The target is the putative regulatory protein B5G37_04640 from Bacillota, or possibly one domain of it.

Target sequence: MQLINIGFGNVVSARRVIAVVSPESAPIKRLGQEARDRGMLIDASFGRKTKSVLIMDSGHVVWSSLTPDVLEQRFTTQTQEDGQMGEEE

Starting minibinder sequence: SEEEEEEEAAEADAGGYTPAEDVRIMARIMKRMKRRGLPIPKEYLKIFKKDATKKMVEAVEKALASV

Predicted structure:
Amino acid sequence: MQLINIGFGNVVSARRVIAVVSPESAPIKRLGQEARDRGMLIDASFGRKTKSVLIMDSGHVVWSSLTPDVLEQRFTTQTQEDGQMGEEE
Amino acid sequence: SEEEEEEEAAEADAGGYTPAEDVRIMARIMKRMKRRGLPIPKEYLKIFKKDATKKMVEAVEKALASV
């Protein structure tokens, strides 16, 4: 199981992520609103600007303040070595 | 090779998102869900159809059926 830090100590399973997409796309914004209306939105940006939207295999939509480039890099280097996470400080 | 021509035909506009790019994003998400055996939520189809032409909808539905 590979867990990816998506900001503020929140993690998701890499296998559960369907896509990481831009919040600037109109359909992605609509997905977020629809998920919010259904109680399926997870706001992991904690009030900061959302820079990425994660589409989960459960139907949840996750907002993250990390960019798609950062998240994609973490998915690519997901060997679960905890040393890299200490860098955020 | 059918997936190849789809990708090449749509690679025209890069300054931001376009209706064709938005459709491709939604189609990619839905194809991935189907490939994993997941149901596609009604909200995804509704959102996709809002910005898509009838021909685009038919093409995507055909592609989803082949996954």

All structures and binding changes described here are computational predictions, not laboratory measurements.

## Variant 1: I29K/K50D

In the starting design, the first baseline, binder I29 rests against target I55, while binder K50 lies beside the like-charged target R30. I29K/K50D is expected to reduce affinity sharply, and no reliable binding mode emerges. Aspartate should suit R30, so the likelier problem is a charged lysine in a hydrophobic contact, though the mutations are not tested separately.

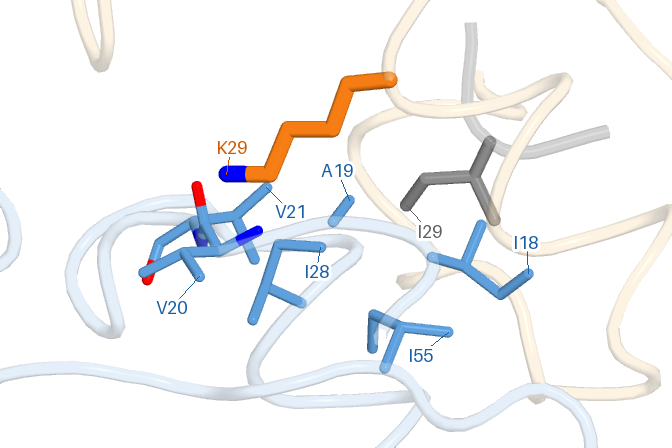
I29K on the baseline pose near target A19, I28 and I55, with the old side chain gray, the new one orange and target residues blue. Throughout, dashed lines are the polar contacts of just the one model drawn; some don't hold up in repeat predictions, and the text doesn't count them.

## Variant 2: E43K/Y44D

Binder E43 touches target E34 and forms a salt bridge with target R38; binder Y44 covers target L31 and I55. With E43K/Y44D, predicted affinity decreases steeply and the binder's placement becomes uncertain. Lysine could repel R38, and aspartate offers a charge where the hydrophobic surface had an aromatic ring.

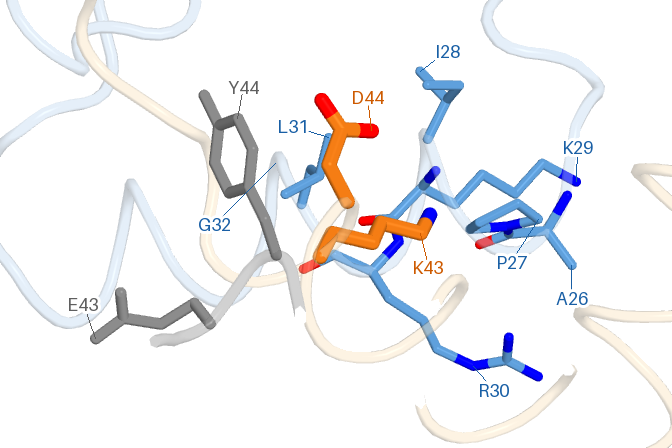
E43K/Y44D on the baseline pose, with target P27, R30 and L31.

## Variant 3: R36Q/K46V

Binder R36 hydrogen-bonds to the backbone of target R15 and V17 and leans on target I18. Binder K46 has no persistent partner on the target. The predicted effect of R36Q/K46V is strongly negative, leaving no well-defined complex. Glutamine probably lacks the reach and the array of donors with which arginine engages backbone carbonyls.

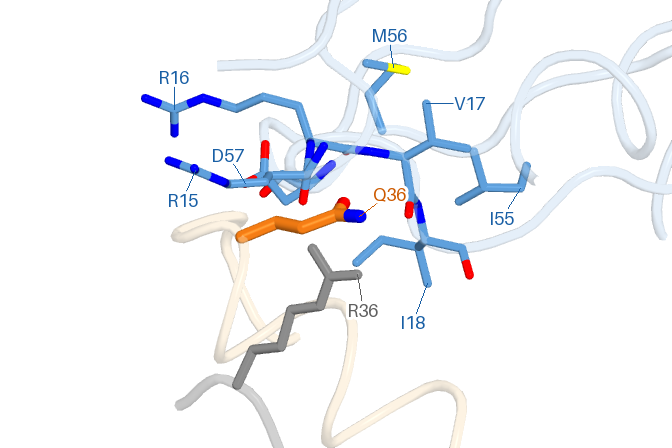
R36Q on the baseline pose, with target R15, V17 and I18.

## Variant 4: I29F/L38F

This variant enlarges two aliphatic binder residues: I29, against target I55, and L38, a loop residue against target D57. I29F/L38F is predicted to destabilize the complex greatly, and the model settles on no clear arrangement. Both positions stay hydrophobic, which suggests that a rigid ring is too bulky at one or both.

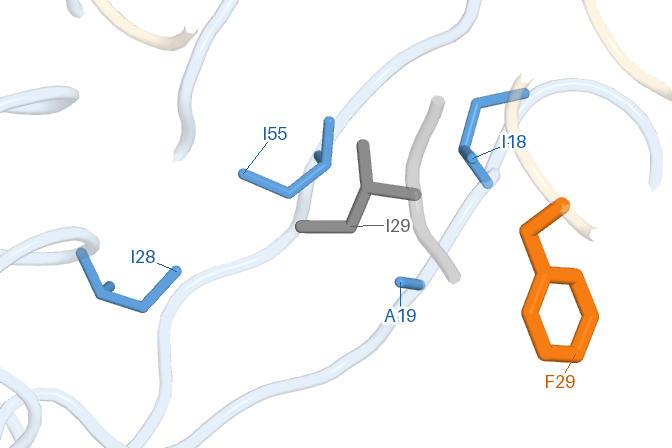
I29F on the baseline pose, with target I18, A19, I28 and I55.

## Variant 5: D22S/I25Y

Binder D22 hydrogen-bonds to target S25 and touches target P27. One helical turn along, binder I25 meets target V21 and I28. D22S/I25Y brings a large decrease in predicted affinity, with no dependable pose. Serine may be a poor substitute for the carboxylate as an acceptor, and tyrosine may crowd a site shaped for isoleucine.

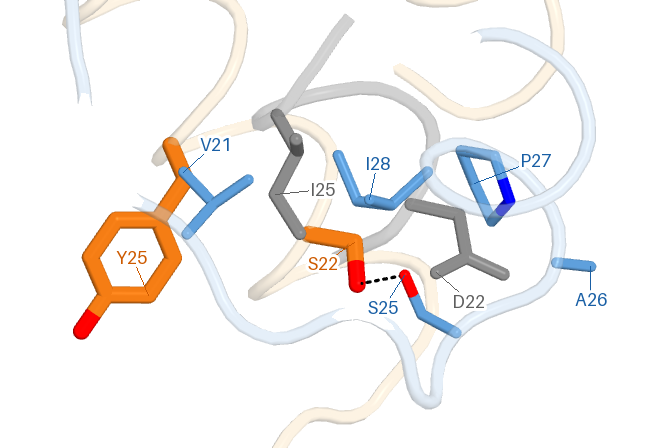
D22S/I25Y with target V21, S25, P27 and I28.

## Variant 6: Y17F/Y44G

Binder Y17, in a loop, lies along target E24 and S25, while binder Y44 shields target L31 and I55. Y17F/Y44G is expected to reduce affinity severely, and the docking is unresolved. Phenylalanine loses only a hydroxyl, so suspicion falls on glycine, which removes a whole side chain and tends to weaken helices.

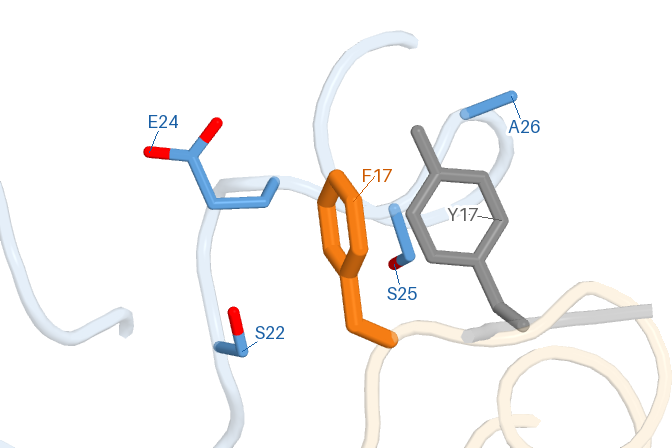
Y17F with target S22, E24 and S25.

## Variant 7: Y17H/Y44G

Here histidine replaces binder Y17 beside target E24 and S25, and glycine again replaces binder Y44 over target L31 and I55. The predicted effect is strongly negative, without a credible pose. Two different rings at position 17 give the same result, pointing toward the shared Y44G without proving it responsible.

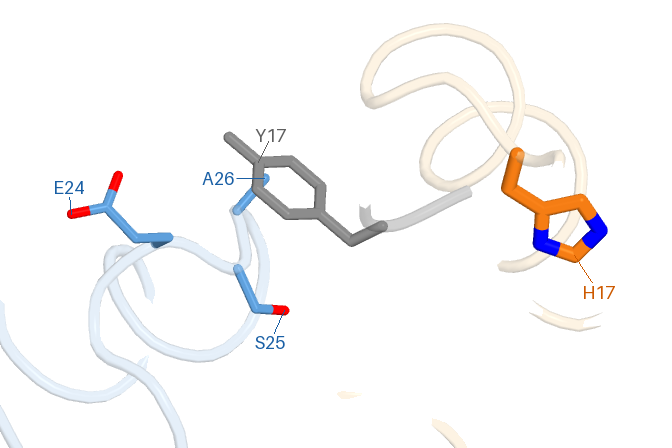
Y17H on the baseline pose, with target E24, S25 and A26.

## Variant 8: L38V/Y44Q

L38V shortens the binder side chain touching target D57, and Y44Q puts an amide in place of the ring on target L31 and I55. Predicted affinity decreases greatly, and the interface cannot be modelled reliably. Glutamine suits a helix and is uncharged, but probably covers the hydrophobic patch poorly. Valine may also fall short of D57.

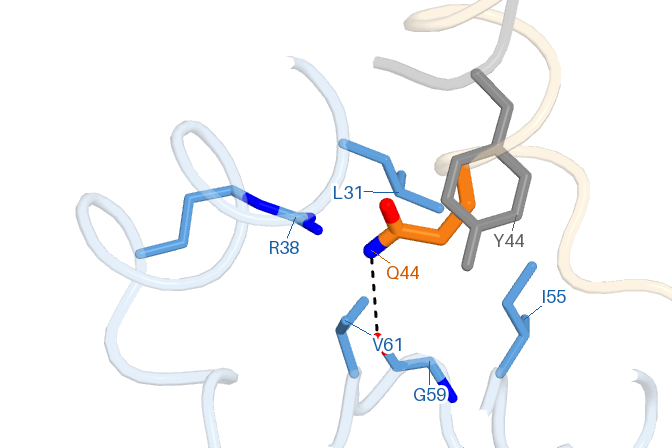
Y44Q with target L31, I55 and V61.

## Variant 9: R36L/D51A

Binder R36 bonds to the backbone of target R15 and V17, and binder D51 pairs with target R30. R36L/D51A is predicted to destabilize the complex severely; no trustworthy pose remains. Neither new side chain can form hydrogen bonds or salt bridges, so polar anchors at opposite sides of the site are probably lost together.

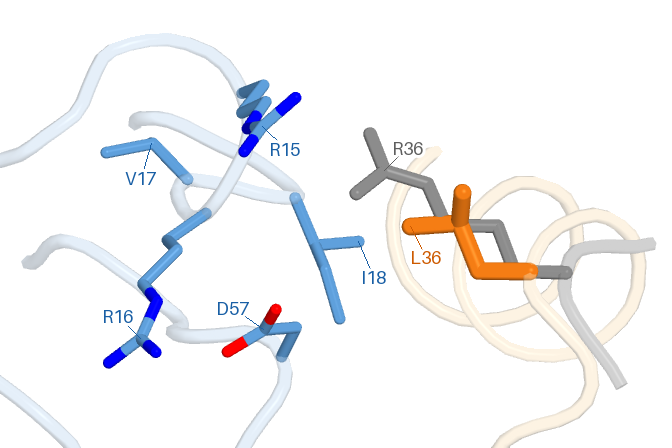
R36L with target R15, V17, I18 and D57.

## Variant 10: I25H/R36W

Rings replace binder I25, which contacts target V21 and I28, and binder R36, which lies over target I18 and bonds to the nearby backbone. I25H/R36W is expected to reduce affinity substantially, leaving the binder's position in doubt. Histidine is polar for an aliphatic site, and tryptophan is unlikely to reproduce arginine's hydrogen bonds.

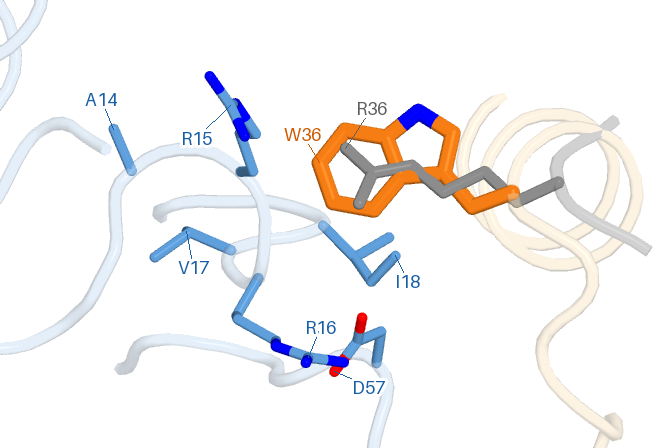
R36W on the baseline pose, with target R15, V17 and I18.

## Variant 11: E43P/I47A

Binder E43 touches target E34 and pairs with target R38, and binder I47 sits against target P27, R30 and L31. E43P/I47A leaves predicted affinity essentially unchanged, so the starting design remains the baseline.

Binder P43 keeps the E34 contact but loses the salt bridge, and A47 still reaches the same target residues. Binder Y17 gains a hydrogen bond to target S22. The salt bridge and the bulk at position 47 appear dispensable here, although the new bond may mask a cost.

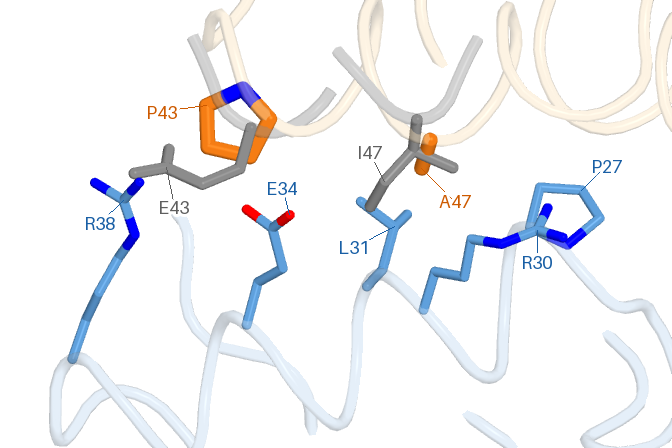
E43P/I47A with target P27, R30, L31, E34 and R38.

## Variant 12: I25L/I29A

Binder I25 contacts target V21 and I28, and binder I29 contacts target I55. With I25L/I29A, predicted affinity decreases sharply and no convincing complex forms. Alanine may leave a cavity beside I55, while leucine, despite matching isoleucine in volume, branches differently and may fit less well.

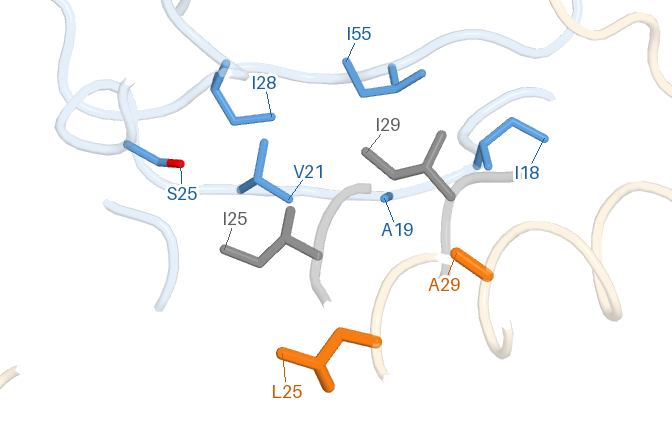
I25L/I29A on the baseline pose, with target V21, I28 and I55.

## Variant 13: E11Y/P41T

Neither binder E11, in the first helix, nor binder P41, in the third, makes lasting contact with the target. E11Y/P41T is expected to enhance affinity greatly and becomes the baseline.

Binder Y11 only grazes target A26 and P27, and T41 has no stable partner. Elsewhere, binder G16 gains a backbone-to-backbone hydrogen bond with target E24, binder Y17 bonds to target S22, and binder I29 reaches target A19. Binder R36 loses its bond to target V17, while binder E43 and I47 lose contact with target E34 and P27, respectively. The new side chains' contacts do not explain so large a gain. A subtle change in the binder's fold or seating is possible, and neither mutation can be credited alone.

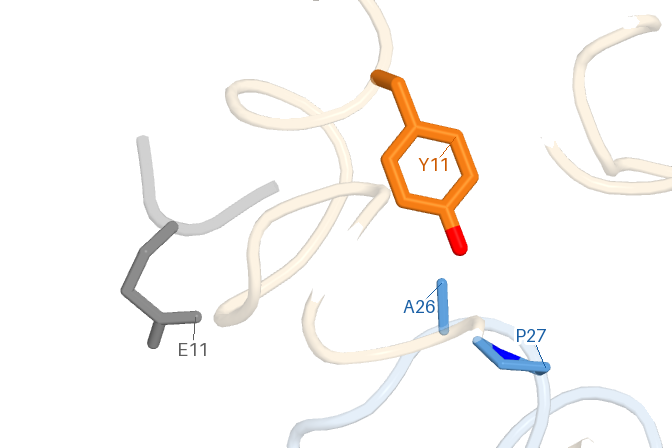
E11Y near target A26 and P27, with the old binder superimposed on the new pose.

## Variant 14: A10I/D22Q

Binder A10 has no regular target contact, whereas binder D22 bonds to target S25 and touches target P27. Against the new baseline, the predicted effect of A10I/D22Q is strongly negative.

The pose shifts. Binder I10 touches target A19 and forms backbone hydrogen bonds with target I18 and V20, and binder Y11 meets target V20 and E72. Binder Q22 holds no steady contact, and the bonds from binder G16 and Y17 to target E24 and S22 disappear. The new contacts along the target strand apparently fail to repay those lost around the S22–S25 loop.

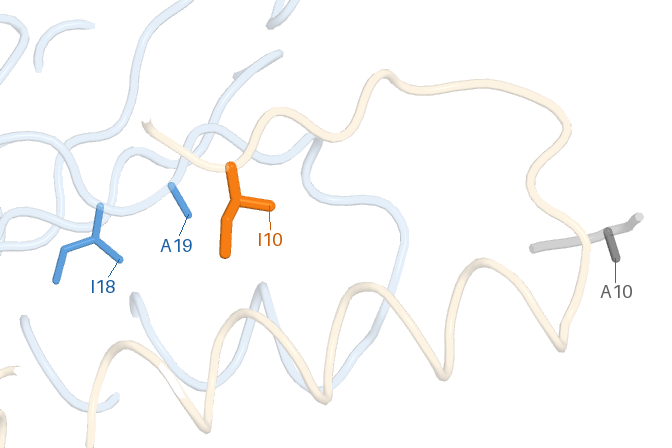
A10I near target I18 and A19, with the old binder superimposed on the new pose.

## Variant 15: D22S/Y44D

Serine replaces binder D22, the partner of target S25, and aspartate replaces binder Y44 on target L31 and I55. D22S/Y44D is predicted to destabilize the complex greatly, and the binding mode is undetermined. Both mutations appeared in earlier unfavorable pairs, and E11Y/P41T does not rescue their combination. Charge against the hydrophobic patch is again a plausible cause.

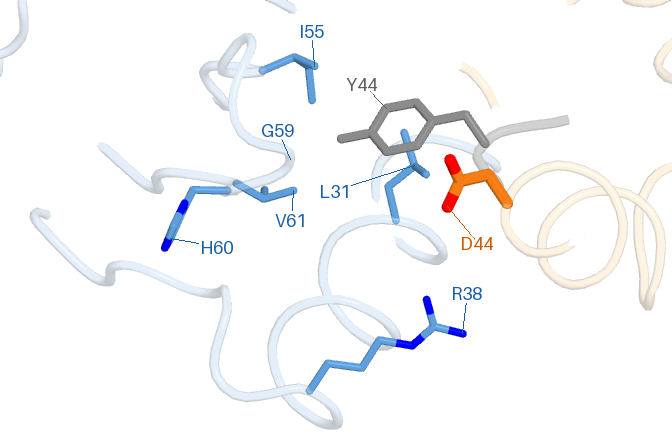
Y44D on the baseline pose, with target L31, I55 and V61.

## Variant 16: Y17L/I29V

In the baseline, binder Y17 hydrogen-bonds to target S22 and lies along target S22, E24 and S25. Binder I29 touches target A19 and I55. With Y17L/I29V, predicted affinity increases, and this variant becomes the baseline.

Binder L17 keeps the E24 and S25 contacts, and V29 keeps I55. The S22 and A19 contacts go, as do binder G16's bond to target E24 and binder E43's packing against target R38. In exchange, binder R28 bonds to the backbone of target V20, and binder D22 fits more closely against target S25. The smaller side chains may let the second helix settle better, with valine retaining a branched shape that alanine lacks. Their separate contributions are unknown.

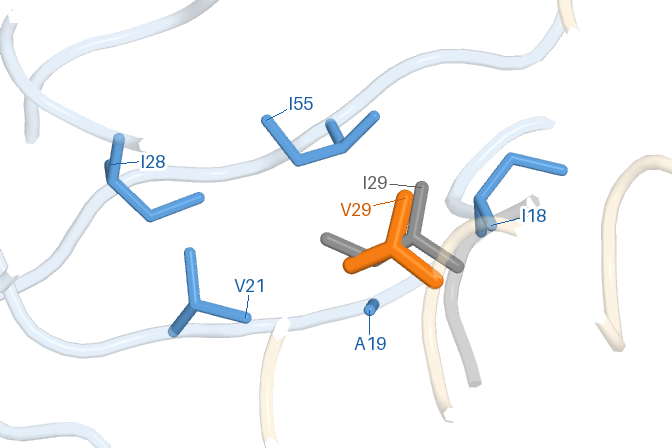
I29V with target A19, V21, I28 and I55.

## Variant 17: A10I/D22Q

This pair returns on the updated baseline, where binder A10 has no steady contact and binder D22 bonds to target S25 and rests on S25 and P27. It is expected to reduce affinity sharply and is not kept.

The pose shifts again, with binder I10 bonding to the backbone of target I18 and V20, and binder Y11 meeting target V20, E72 and F75. Binder Q22 only brushes target S25, binder L17 leaves target E24 and S25, and binder I25 leaves target I28. The recurrence suggests that this pair favors an alternative seating at the expense of the original contacts.

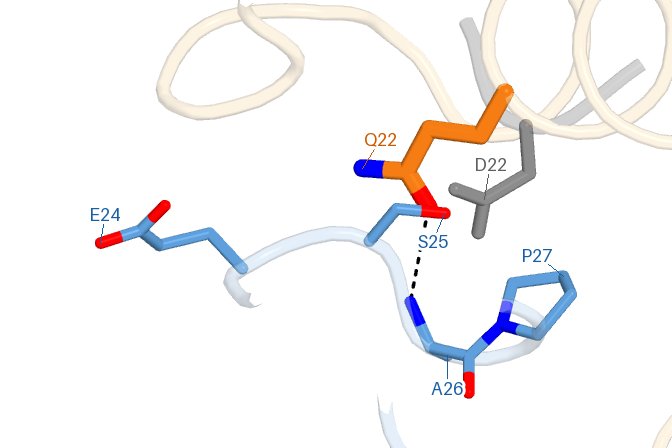
D22Q with target E24, S25 and P27.

## The resulting design

The best design is variant 16, which carries E11Y/Y17L/I29V/P41T. Its interface is modelled with confidence, and its predicted affinity is much higher than that of the starting design.

Final sequence: SEEEEEEEAAYADAGGLTPAEDVRIMARVMKRMKRRGLPITKEYLKIFKKDATKKMVEAVEKALASV

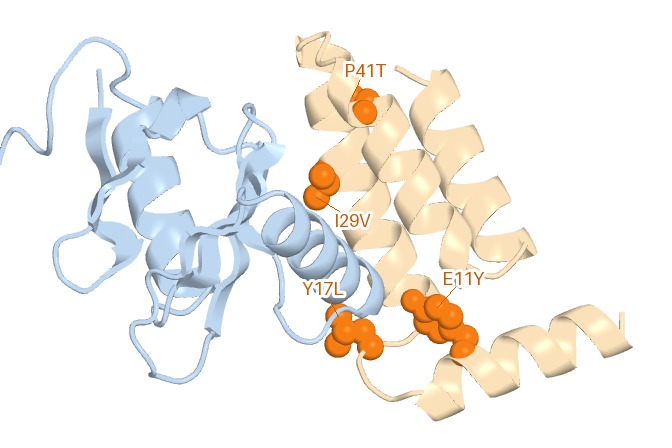
The final complex, with the target pale blue, the binder pale orange and the side chains that differ from the start as orange spheres.

## What the predictions favor

Because every variant pairs two mutations, preferences at single positions are inferences. The predictions favor a closely fitted hydrophobic center: binder I25 on target V21 and I28, M26 on target P27 and L31, V29 on target I55, M33 on target I18, and Y44 on target L31 and I55. Position 25 does best as isoleucine, position 29 as valine or isoleucine, and position 44 as tyrosine. M26 and M33 are never varied.

Around this center, the favored design offers arginines to the target's exposed backbone: binder R28 to V20, R32 to I18, and R36 to R15 and V17, with R36 also pairing with target D57. It keeps binder D22 for target S25 and binder D51 for target R30. Leucine serves at binder position 17 beside the target loop and at position 38 beside target D57. Binder positions 43 and 47 appear more tolerant, and Y11 with T41 is worth keeping despite little direct contact.

The predictions argue against charge, aromatic bulk or alanine at binder position 29, and against glycine or polar replacements at 44. Every variant that replaces binder D22, I25, R36 or L38 also has much lower predicted affinity, as do those that gain strand contacts by pulling the binder away from the target's S22–S25 loop.